The target is a rhodanese domain-containing protein from Archaea, possibly a single domain of a longer chain. Its binding site spans several helices and their neighboring loops, and mixes hydrophobic side chains with charged ones.

Target sequence: MPKSSPTISMDELRKLITTKQKYALIDVREPHELQFGMIPTAKNLPLTELPLALTLSDTEFKARYRFKKPTAKDTLILYCRTGGRSERAALFMRGKGYAARNYKGSIWEWSTIDPSVKRYGPEPRH

Starting binder, a helical minibinder of 90 residues: DEEAEEAFRKLRRYFKKNRDKMTLYEKAELLSEVIFEVLLLIFEILDYPQFLRVYDKVSKLKEKFEKSDDLKEIIRIIDELFKIAKKYMQ

Predicted starting complex, target first:
Amino acid sequence: MPKSSPTISMDELRKLITTKQKYALIDVREPHELQFGMIPTAKNLPLTELPLALTLSDTEFKARYRFKKPTAKDTLILYCRTGGRSERAALFMRGKGYAARNYKGSIWEWSTIDPSVKRYGPEPRH
Amino acid sequence: DEEAEEAFRKLRRYFKKNRDKMTLYEKAELLSEVIFEVLLLIFEILDYPQFLRVYDKVSKLKEKFEKSDDLKEIIRIIDELFKIAKKYMQ
Repeated sequence: MPKSSPTISMDELRKLITTKQKYALIDVREPHELQFGMIPTAKNLPLTELPLALTLSDTEFKARYRFKKPTAKDTLILYCRTGGRSERAALFMRGKGYAARNYKGSIWEWSTIDPSVKRYGPEPRH
Repeated sequence: DEEAEEAFRKLRRYFKKNRDKMTLYEKAELLSEVIFEVLLLIFEILDYPQFLRVYDKVSKLKEKFEKSDDLKEIIRIIDELFKIAKKYMQ
């Protein structure tokens, strides 16, 4: 069986953002990577904190991460630098019942349409 | 199990071979993925208090790894992460 999660395209994500549809957009990069910019509306939750984050109550989650804990009813979109970490995150979240999708293009692709984010690190392999 | 042990062995070899070429961002990506797999393993096995204790230990190792430029320390940290994973894989 394939070990990949459902994805979302850049155009689909852009439409969600510009039409202000209800979704949760999670950046699973490490904090030091955020200096290169984040996709609009995104909140940071590092990949390595994701298992712990799911164990937290809504109140504990909000206190720790400063945003509302997503629910299984939310459209949940995950991204990182080039889509690898966020694929693992999306698979984990889907296994826990979330409607999770991977924005595989991530920061690397988003940088082509948004000057507030910058490419960094080695070019992704396809 | 032997597949996980081999994965850690390959990771250890990779860091040794590529230490001078690896950027901060490659370190962050590889470390995050390895730690995540360890956390998933213990997440499914341990009760919550034990999970929290191991999570804290792994988090401290992650911080040490991120701050380190010393190959010997980096390898030692990878070995400690493997030891944690091995304890629960049997």

All structures and binding changes here come from computational prediction, not from measurement. Each candidate is made from, and compared with, the best design so far, called the template.

## Candidate 1: position 35

The first replacement is Ile35 to Gln in binder helix 2, where the isoleucine rests against target Thr48. Computed binding goes down. Glutamine still reaches Thr48, but binder Lys62 loses contact with it. In this template, a branched hydrophobic side chain may support the packing around the threonine better.

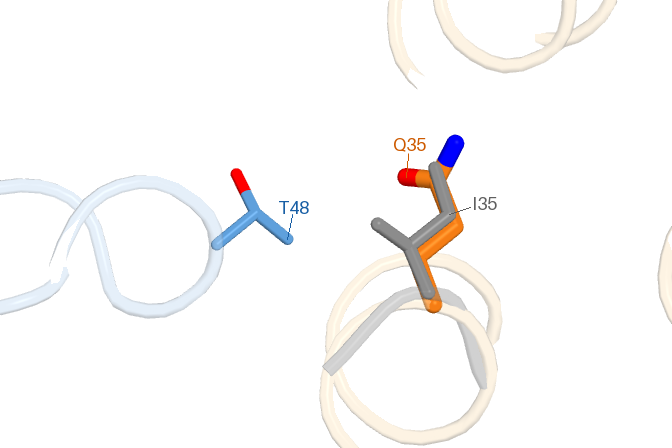
Ile35 to Gln beside target Thr48, with the old side chain gray, the new one orange and target residues blue. These views use one predicted model apiece and draw its polar contacts as dashes; the description keeps to bonds found in a majority of the models.

## Candidate 2: position 36

Binder Phe36, in helix 2, lies among target Leu47, Pro51, Arg88 and Phe92, and this candidate changes it to Asn. Computed binding goes down sharply, and the complex can no longer be modelled reliably. A small polar amide probably cannot fill the largely hydrophobic space that the ring occupies.

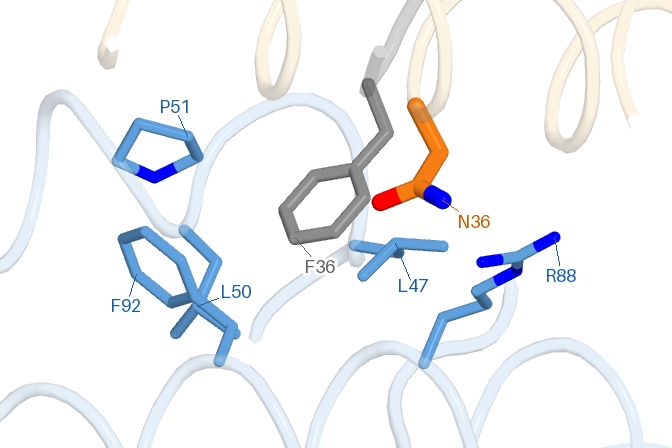
Phe36 to Asn with target Leu47, Leu50, Pro51, Arg88 and Phe92.

## Candidate 3: position 55

Tyr55 to Phe removes a hydroxyl from a ring in binder helix 3 that leans on target Leu52. Computed binding goes up, and this candidate becomes the template. Phe55 touches target Glu49 as well as Leu52, and binder Leu39 gains Pro51, while contacts with target His32 and Lys96 lapse. The less polar ring plausibly suits its place beside the leucine.

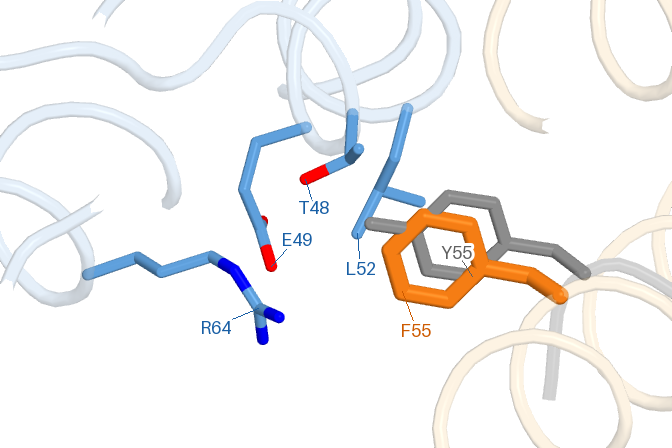
Tyr55 to Phe with target Thr48, Glu49, Leu52 and Arg64.

## Candidate 4: positions 25 and 51

Tyr25 to Lys is combined with Phe51 to Tyr. Binder Tyr25, in helix 2, contacts target Phe36, Tyr120 and Gly121, while Phe51, in helix 3, covers target Pro51 and Leu52. The result is a large drop in computed binding, with no dependable placement of the binder. Losing the ring at 25, adding a hydroxyl beside hydrophobic residues at 51, or both could be responsible.

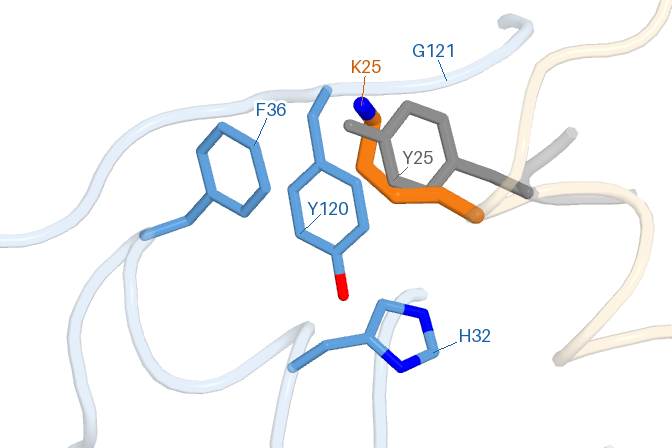
Tyr25 to Lys with target His32, Phe36, Tyr120 and Gly121.

## Candidate 5: position 3

Glu3 to Ser shortens a residue in binder helix 1 that makes no consistent contact with the target. Computed binding stays about level. Serine makes none either, which probably explains the indifference.

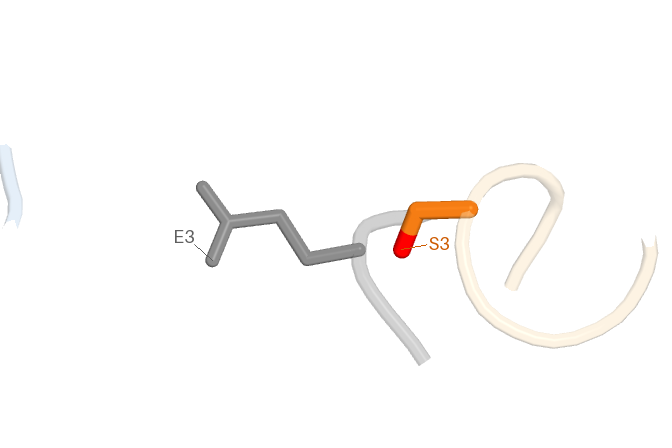
Glu3 to Ser, with the old binder laid onto the new pose and no target residue near enough to draw.

## Candidate 6: positions 43 and 85

This candidate pairs Phe43 to Leu with Ala85 to Gly. Binder Phe43, in helix 2, touches target Thr55, whereas Ala85, in helix 4, has no lasting target contact. Computed binding goes up substantially, and both replacements enter the template. Leu43 keeps the Thr55 contact, Gly85 makes none, and binder Leu40 now reaches target Pro51. The smaller leucine may let helix 2 settle closer, but an indirect effect of the glycine cannot be excluded.

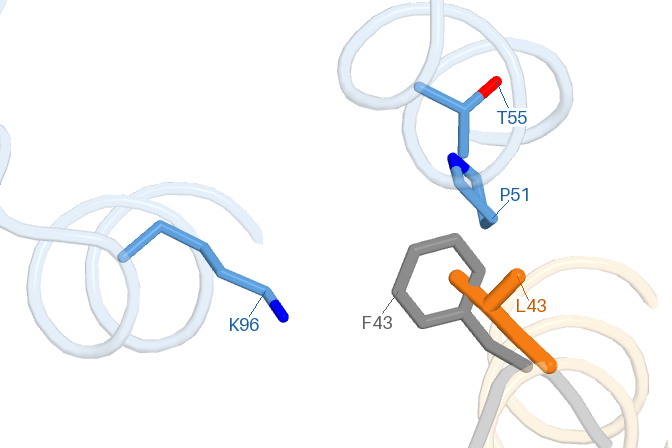
Phe43 to Leu with target Pro51, Thr55 and Lys96.

## Candidate 7: position 35

Ile35 to Gln is tested in the updated template, where the isoleucine still meets target Thr48. Computed binding hardly moves, and the template stands. As in candidate 1, glutamine keeps the Thr48 contact and binder Lys62 loses it. The contacts therefore do not explain the different outcome; the intervening replacements may have made this position more forgiving.

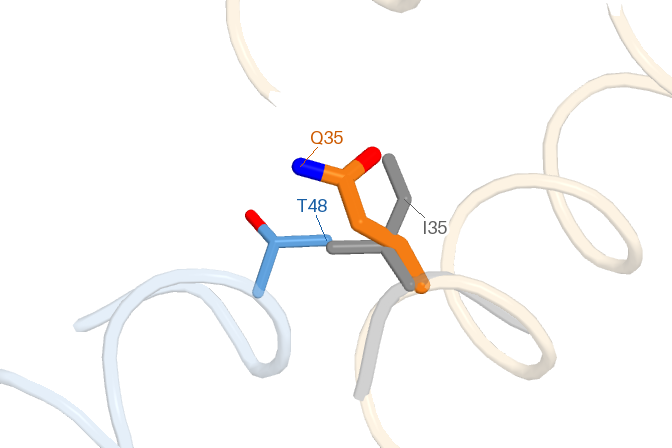
Ile35 to Gln next to target Thr48.

## Candidate 8: position 29

Glu29 to Asp shortens an acidic side chain in binder helix 2. The glutamate forms salt bridges with target Arg81 and Arg85, lies along Arg85, and sits near the like charge of target Glu33. Computed binding goes down. Aspartate keeps the salt bridges and the acidic neighbor but loses the packing against Arg85, suggesting that length matters here.

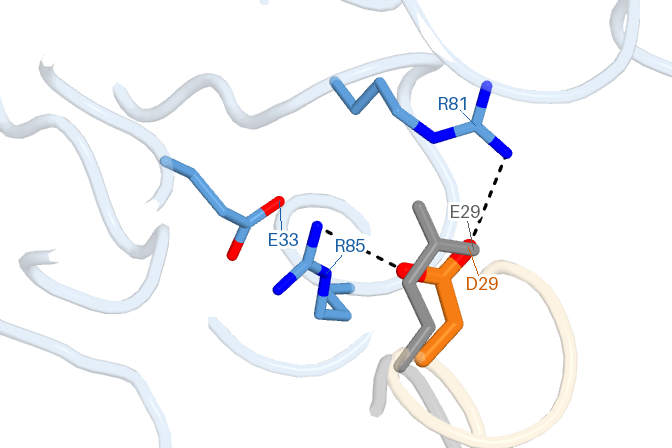
Glu29 to Asp with target Glu33, Arg81 and Arg85.

## Candidate 9: position 52

Binder Leu52, in helix 3, only grazes the target's own Leu52 and is changed to Ile. There is no appreciable change in computed binding. The contact remains marginal, so the different branching probably has little to act on.

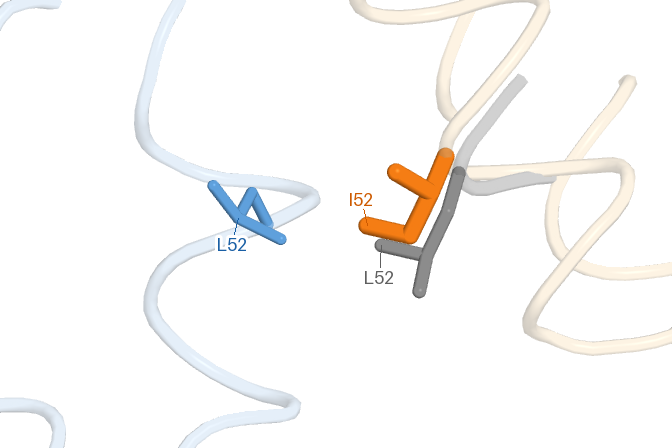
Binder Leu52 to Ile opposite target Leu52.

## Candidate 10: position 32

Ser32 to Gln lengthens a residue in binder helix 2 that just brushes target Glu30, Leu47, Thr48 and Arg85. Computed binding goes up, and Gln32 is carried forward. It presses against Glu30 and Thr48 and hydrogen-bonds to Arg85. Elsewhere, binder Glu3 meets target Leu91 and Phe55 regains Glu49, while Lys62 loses a hydrogen bond to Thr48. The longer amide likely fills a polar gap that serine leaves open.

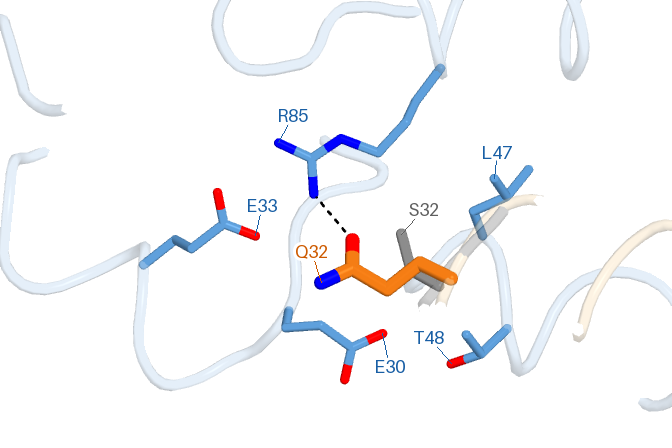
Ser32 to Gln with target Glu30, Glu33, Leu47, Thr48 and Arg85.

## Candidate 11: position 39

Leu39 to Arg puts a charge in binder helix 2, where the leucine contacts target Pro51. Computed binding is essentially unchanged. Arginine keeps that contact and hydrogen-bonds to the backbone of target Thr48, but binder Phe51, Phe55 and Lys62 lose packing with Pro51, Glu49 and Glu30, respectively. Gains and losses may cancel.

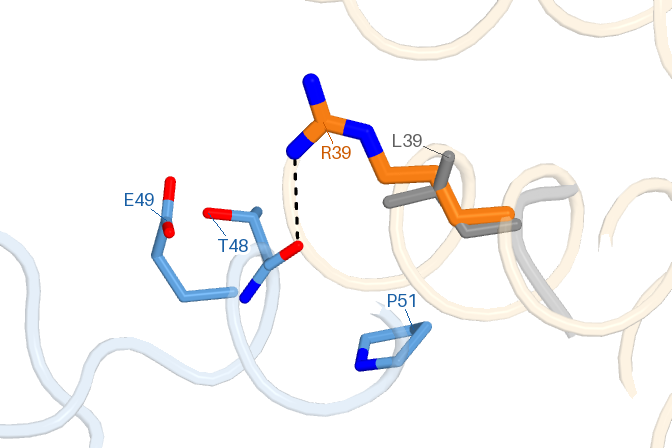
Leu39 to Arg with target Thr48, Glu49 and Pro51.

## Candidate 12: position 25

Tyr25 to Trp enlarges the binder ring lying on the target loop of Tyr120, Gly121 and Pro122. Computed binding holds steady. Tryptophan touches the same residues, so either aromatic side chain appears to cover this loop adequately.

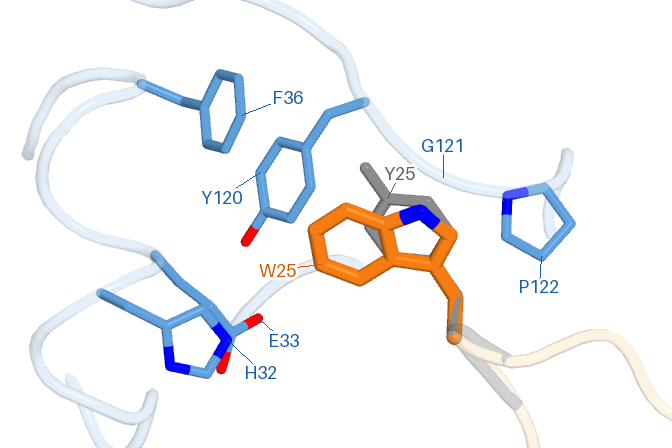
Tyr25 to Trp with target His32, Glu33, Phe36, Tyr120, Gly121 and Pro122.

## Candidate 13: position 66

Glu66, in binder helix 3, lies close to the like charge of target Glu30 and is replaced by Ile. Computed binding remains much the same. Ile66 removes that pairing and touches target His32, while binder Lys62 recovers its hydrogen bond to Thr48 and Glu3 leaves Leu91. Any repulsion was probably weak, perhaps because Lys62 offers a nearby positive charge.

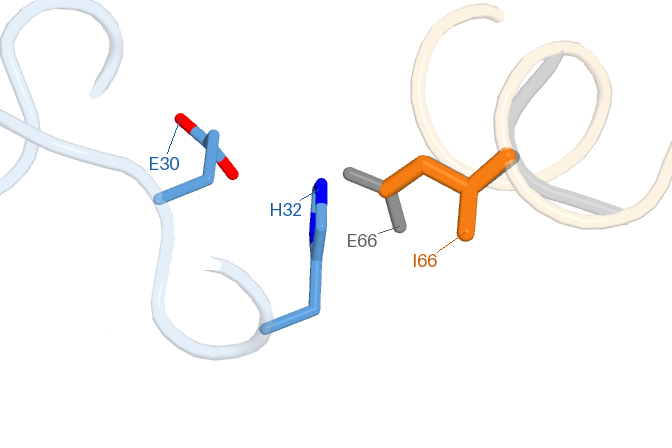
Glu66 to Ile with target Glu30 and His32.

## Candidate 14: position 36

Phe36 to Arg replaces the binder ring now surrounded by target Leu47, Leu50, Pro51, Arg88 and Phe92. Computed binding goes down steeply, and the prediction yields no trustworthy arrangement. Arginine would bring a positive charge into hydrophobic surroundings beside Arg88. Together with the asparagine result, this suggests that the position needs nonpolar bulk.

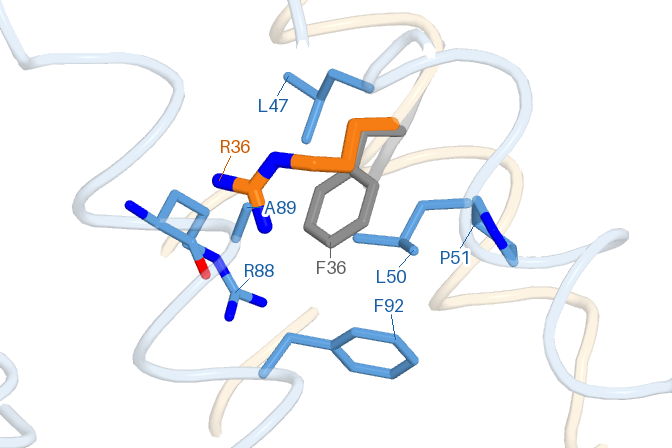
Phe36 to Arg, laid onto the template's pose, with target Leu47, Leu50, Pro51, Arg88, Ala89 and Phe92.

## Candidate 15: positions 3 and 29

Glu3 to Leu accompanies Glu29 to Gln. In the template, binder Glu3 touches target Leu91, and Glu29 pairs with Arg81 and Arg85 near target Glu33. Computed binding shows little net change. Leu3 contacts target Arg88 instead, and Gln29 stays against Arg85 while losing both the salt bridges and the like-charge pairing. Set beside the aspartate result, this suggests that reach matters more than charge at 29, although Leu3 could be masking a loss.

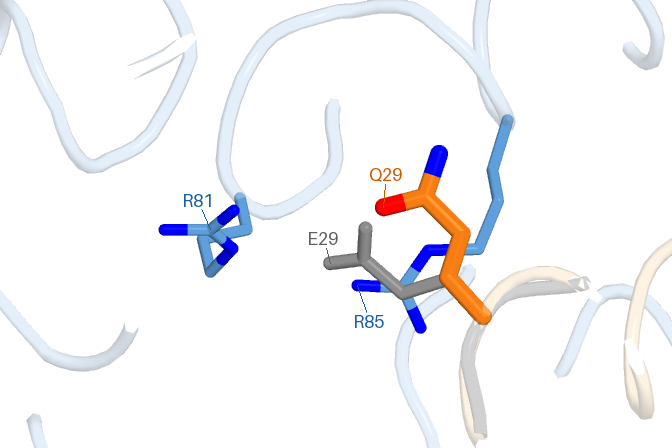
Glu29 to Gln with target Arg81 and Arg85.

## Candidate 16: position 3

Glu3 to Lys reverses the charge of the binder residue touching target Leu91. Computed binding goes neither up nor down to any notable degree. Lysine makes the same contact, consistent with a peripheral position where charge counts for little.

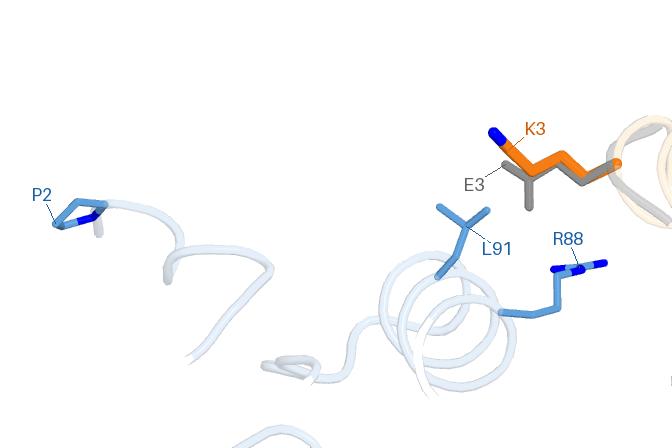
Glu3 to Lys with target Pro2, Arg88 and Leu91.

## Candidate 17: positions 33 and 66

The replacements are Glu33 to Leu and Glu66 to Phe. Binder Glu33, in helix 2, rests on target Arg85, and Glu66 is near target Glu30. Computed binding stays close to that of the template. Leu33 touches target Leu47, Arg85 and Arg88, and Phe66 meets Glu30 and His32. These added contacts bring no net benefit, possibly because they cover mostly polar residues that water solvates well.

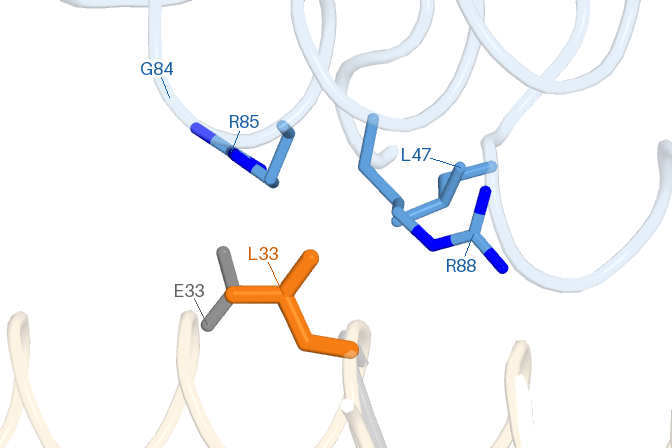
Binder Glu33 to Leu with target Leu47, Gly84, Arg85 and Arg88.

## Candidate 18: positions 39 and 51

Leu39 to Trp is paired with Phe51 to Ile. Both original binder residues touch target Pro51, and Phe51 also touches Leu52. Computed binding goes down. Trp39 covers Pro51 and Leu52 and hydrogen-bonds to the Thr48 backbone, while Ile51 has no persistent contact. Binder Leu43 shifts from Thr55 to Pro51 and Leu52, and Phe36 loses Leu50. The bulky indole may disturb the surrounding fit, though neither replacement is tested alone.

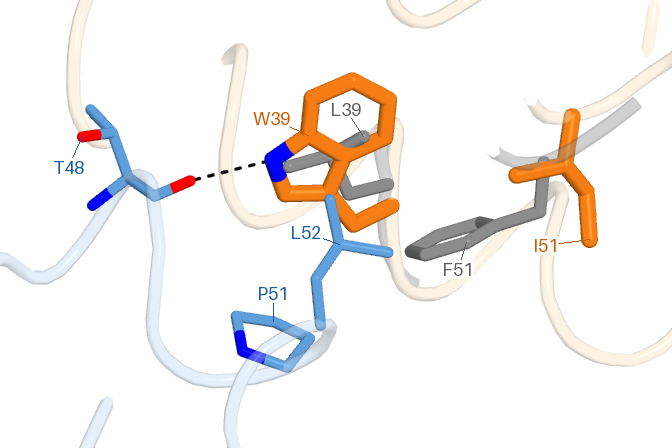
Leu39 to Trp and Phe51 to Ile with target Thr48, Pro51 and Leu52.

## Candidate 19: position 51

Phe51 to Thr removes the binder ring that lies over target Pro51 and Leu52. Computed binding is about the same. Thr51 only skims Leu52, binder Leu43 trades Thr55 for Pro51, and Tyr48 loses its hydrogen bond to Thr55. The ring thus seems dispensable in this template. That points toward Trp39 in candidate 18 and Lys25 in candidate 4, without clearing isoleucine or tyrosine at 51.

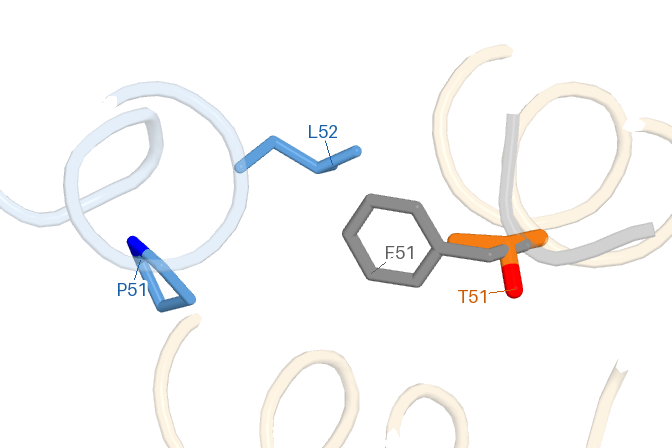
Phe51 to Thr with target Pro51 and Leu52.

## The final design

The best design is candidate 10, which carries Ser32 to Gln, Phe43 to Leu, Tyr55 to Phe and Ala85 to Gly. Its computed binding is far above that of the starting binder, and its interface is predicted with confidence.

Final sequence: DEEAEEAFRKLRRYFKKNRDKMTLYEKAELLQEVIFEVLLLILEILDYPQFLRVFDKVSKLKEKFEKSDDLKEIIRIIDELFKIGKKYMQ

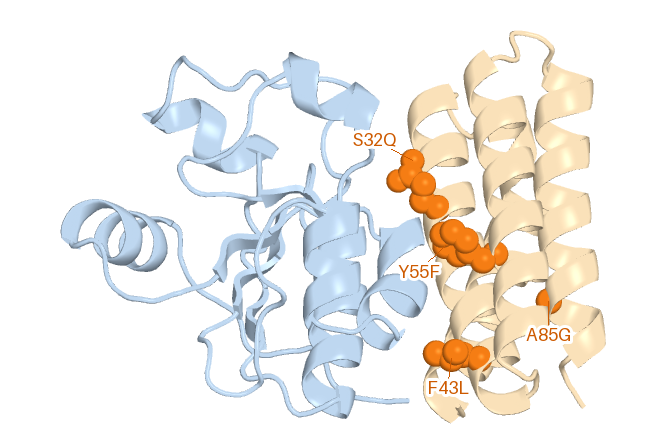
The final complex, with the target pale blue, the binder pale orange and side chains that differ from the start as orange spheres.

## What the predictions favor

Binder helix 2 carries most of the modelled interface. The predictions favor a large hydrophobic residue at 36, where phenylalanine sits among target Leu47, Leu50, Pro51, Arg88 and Phe92. Around target Arg85 they favor polar side chains with sufficient reach: glutamine at 32, and glutamate or possibly glutamine at 29. Tyrosine or tryptophan at 25 suits the target's Tyr120 to Pro122 loop. Phenylalanine is preferred to tyrosine at 55, beside target Leu52, and leucine at 43 is favored in combination with glycine at 85. Isoleucine is the safer choice at 35.

Binder positions 3, 52 and 66 tolerate the replacements tried, and extra hydrophobic contact at 33 and 66 brings no predicted gain. The predictions argue most strongly against polar or charged residues at 36 and against Lys25 combined with Tyr51. They also disfavor the short aspartate at 29 and Trp39 combined with Ile51.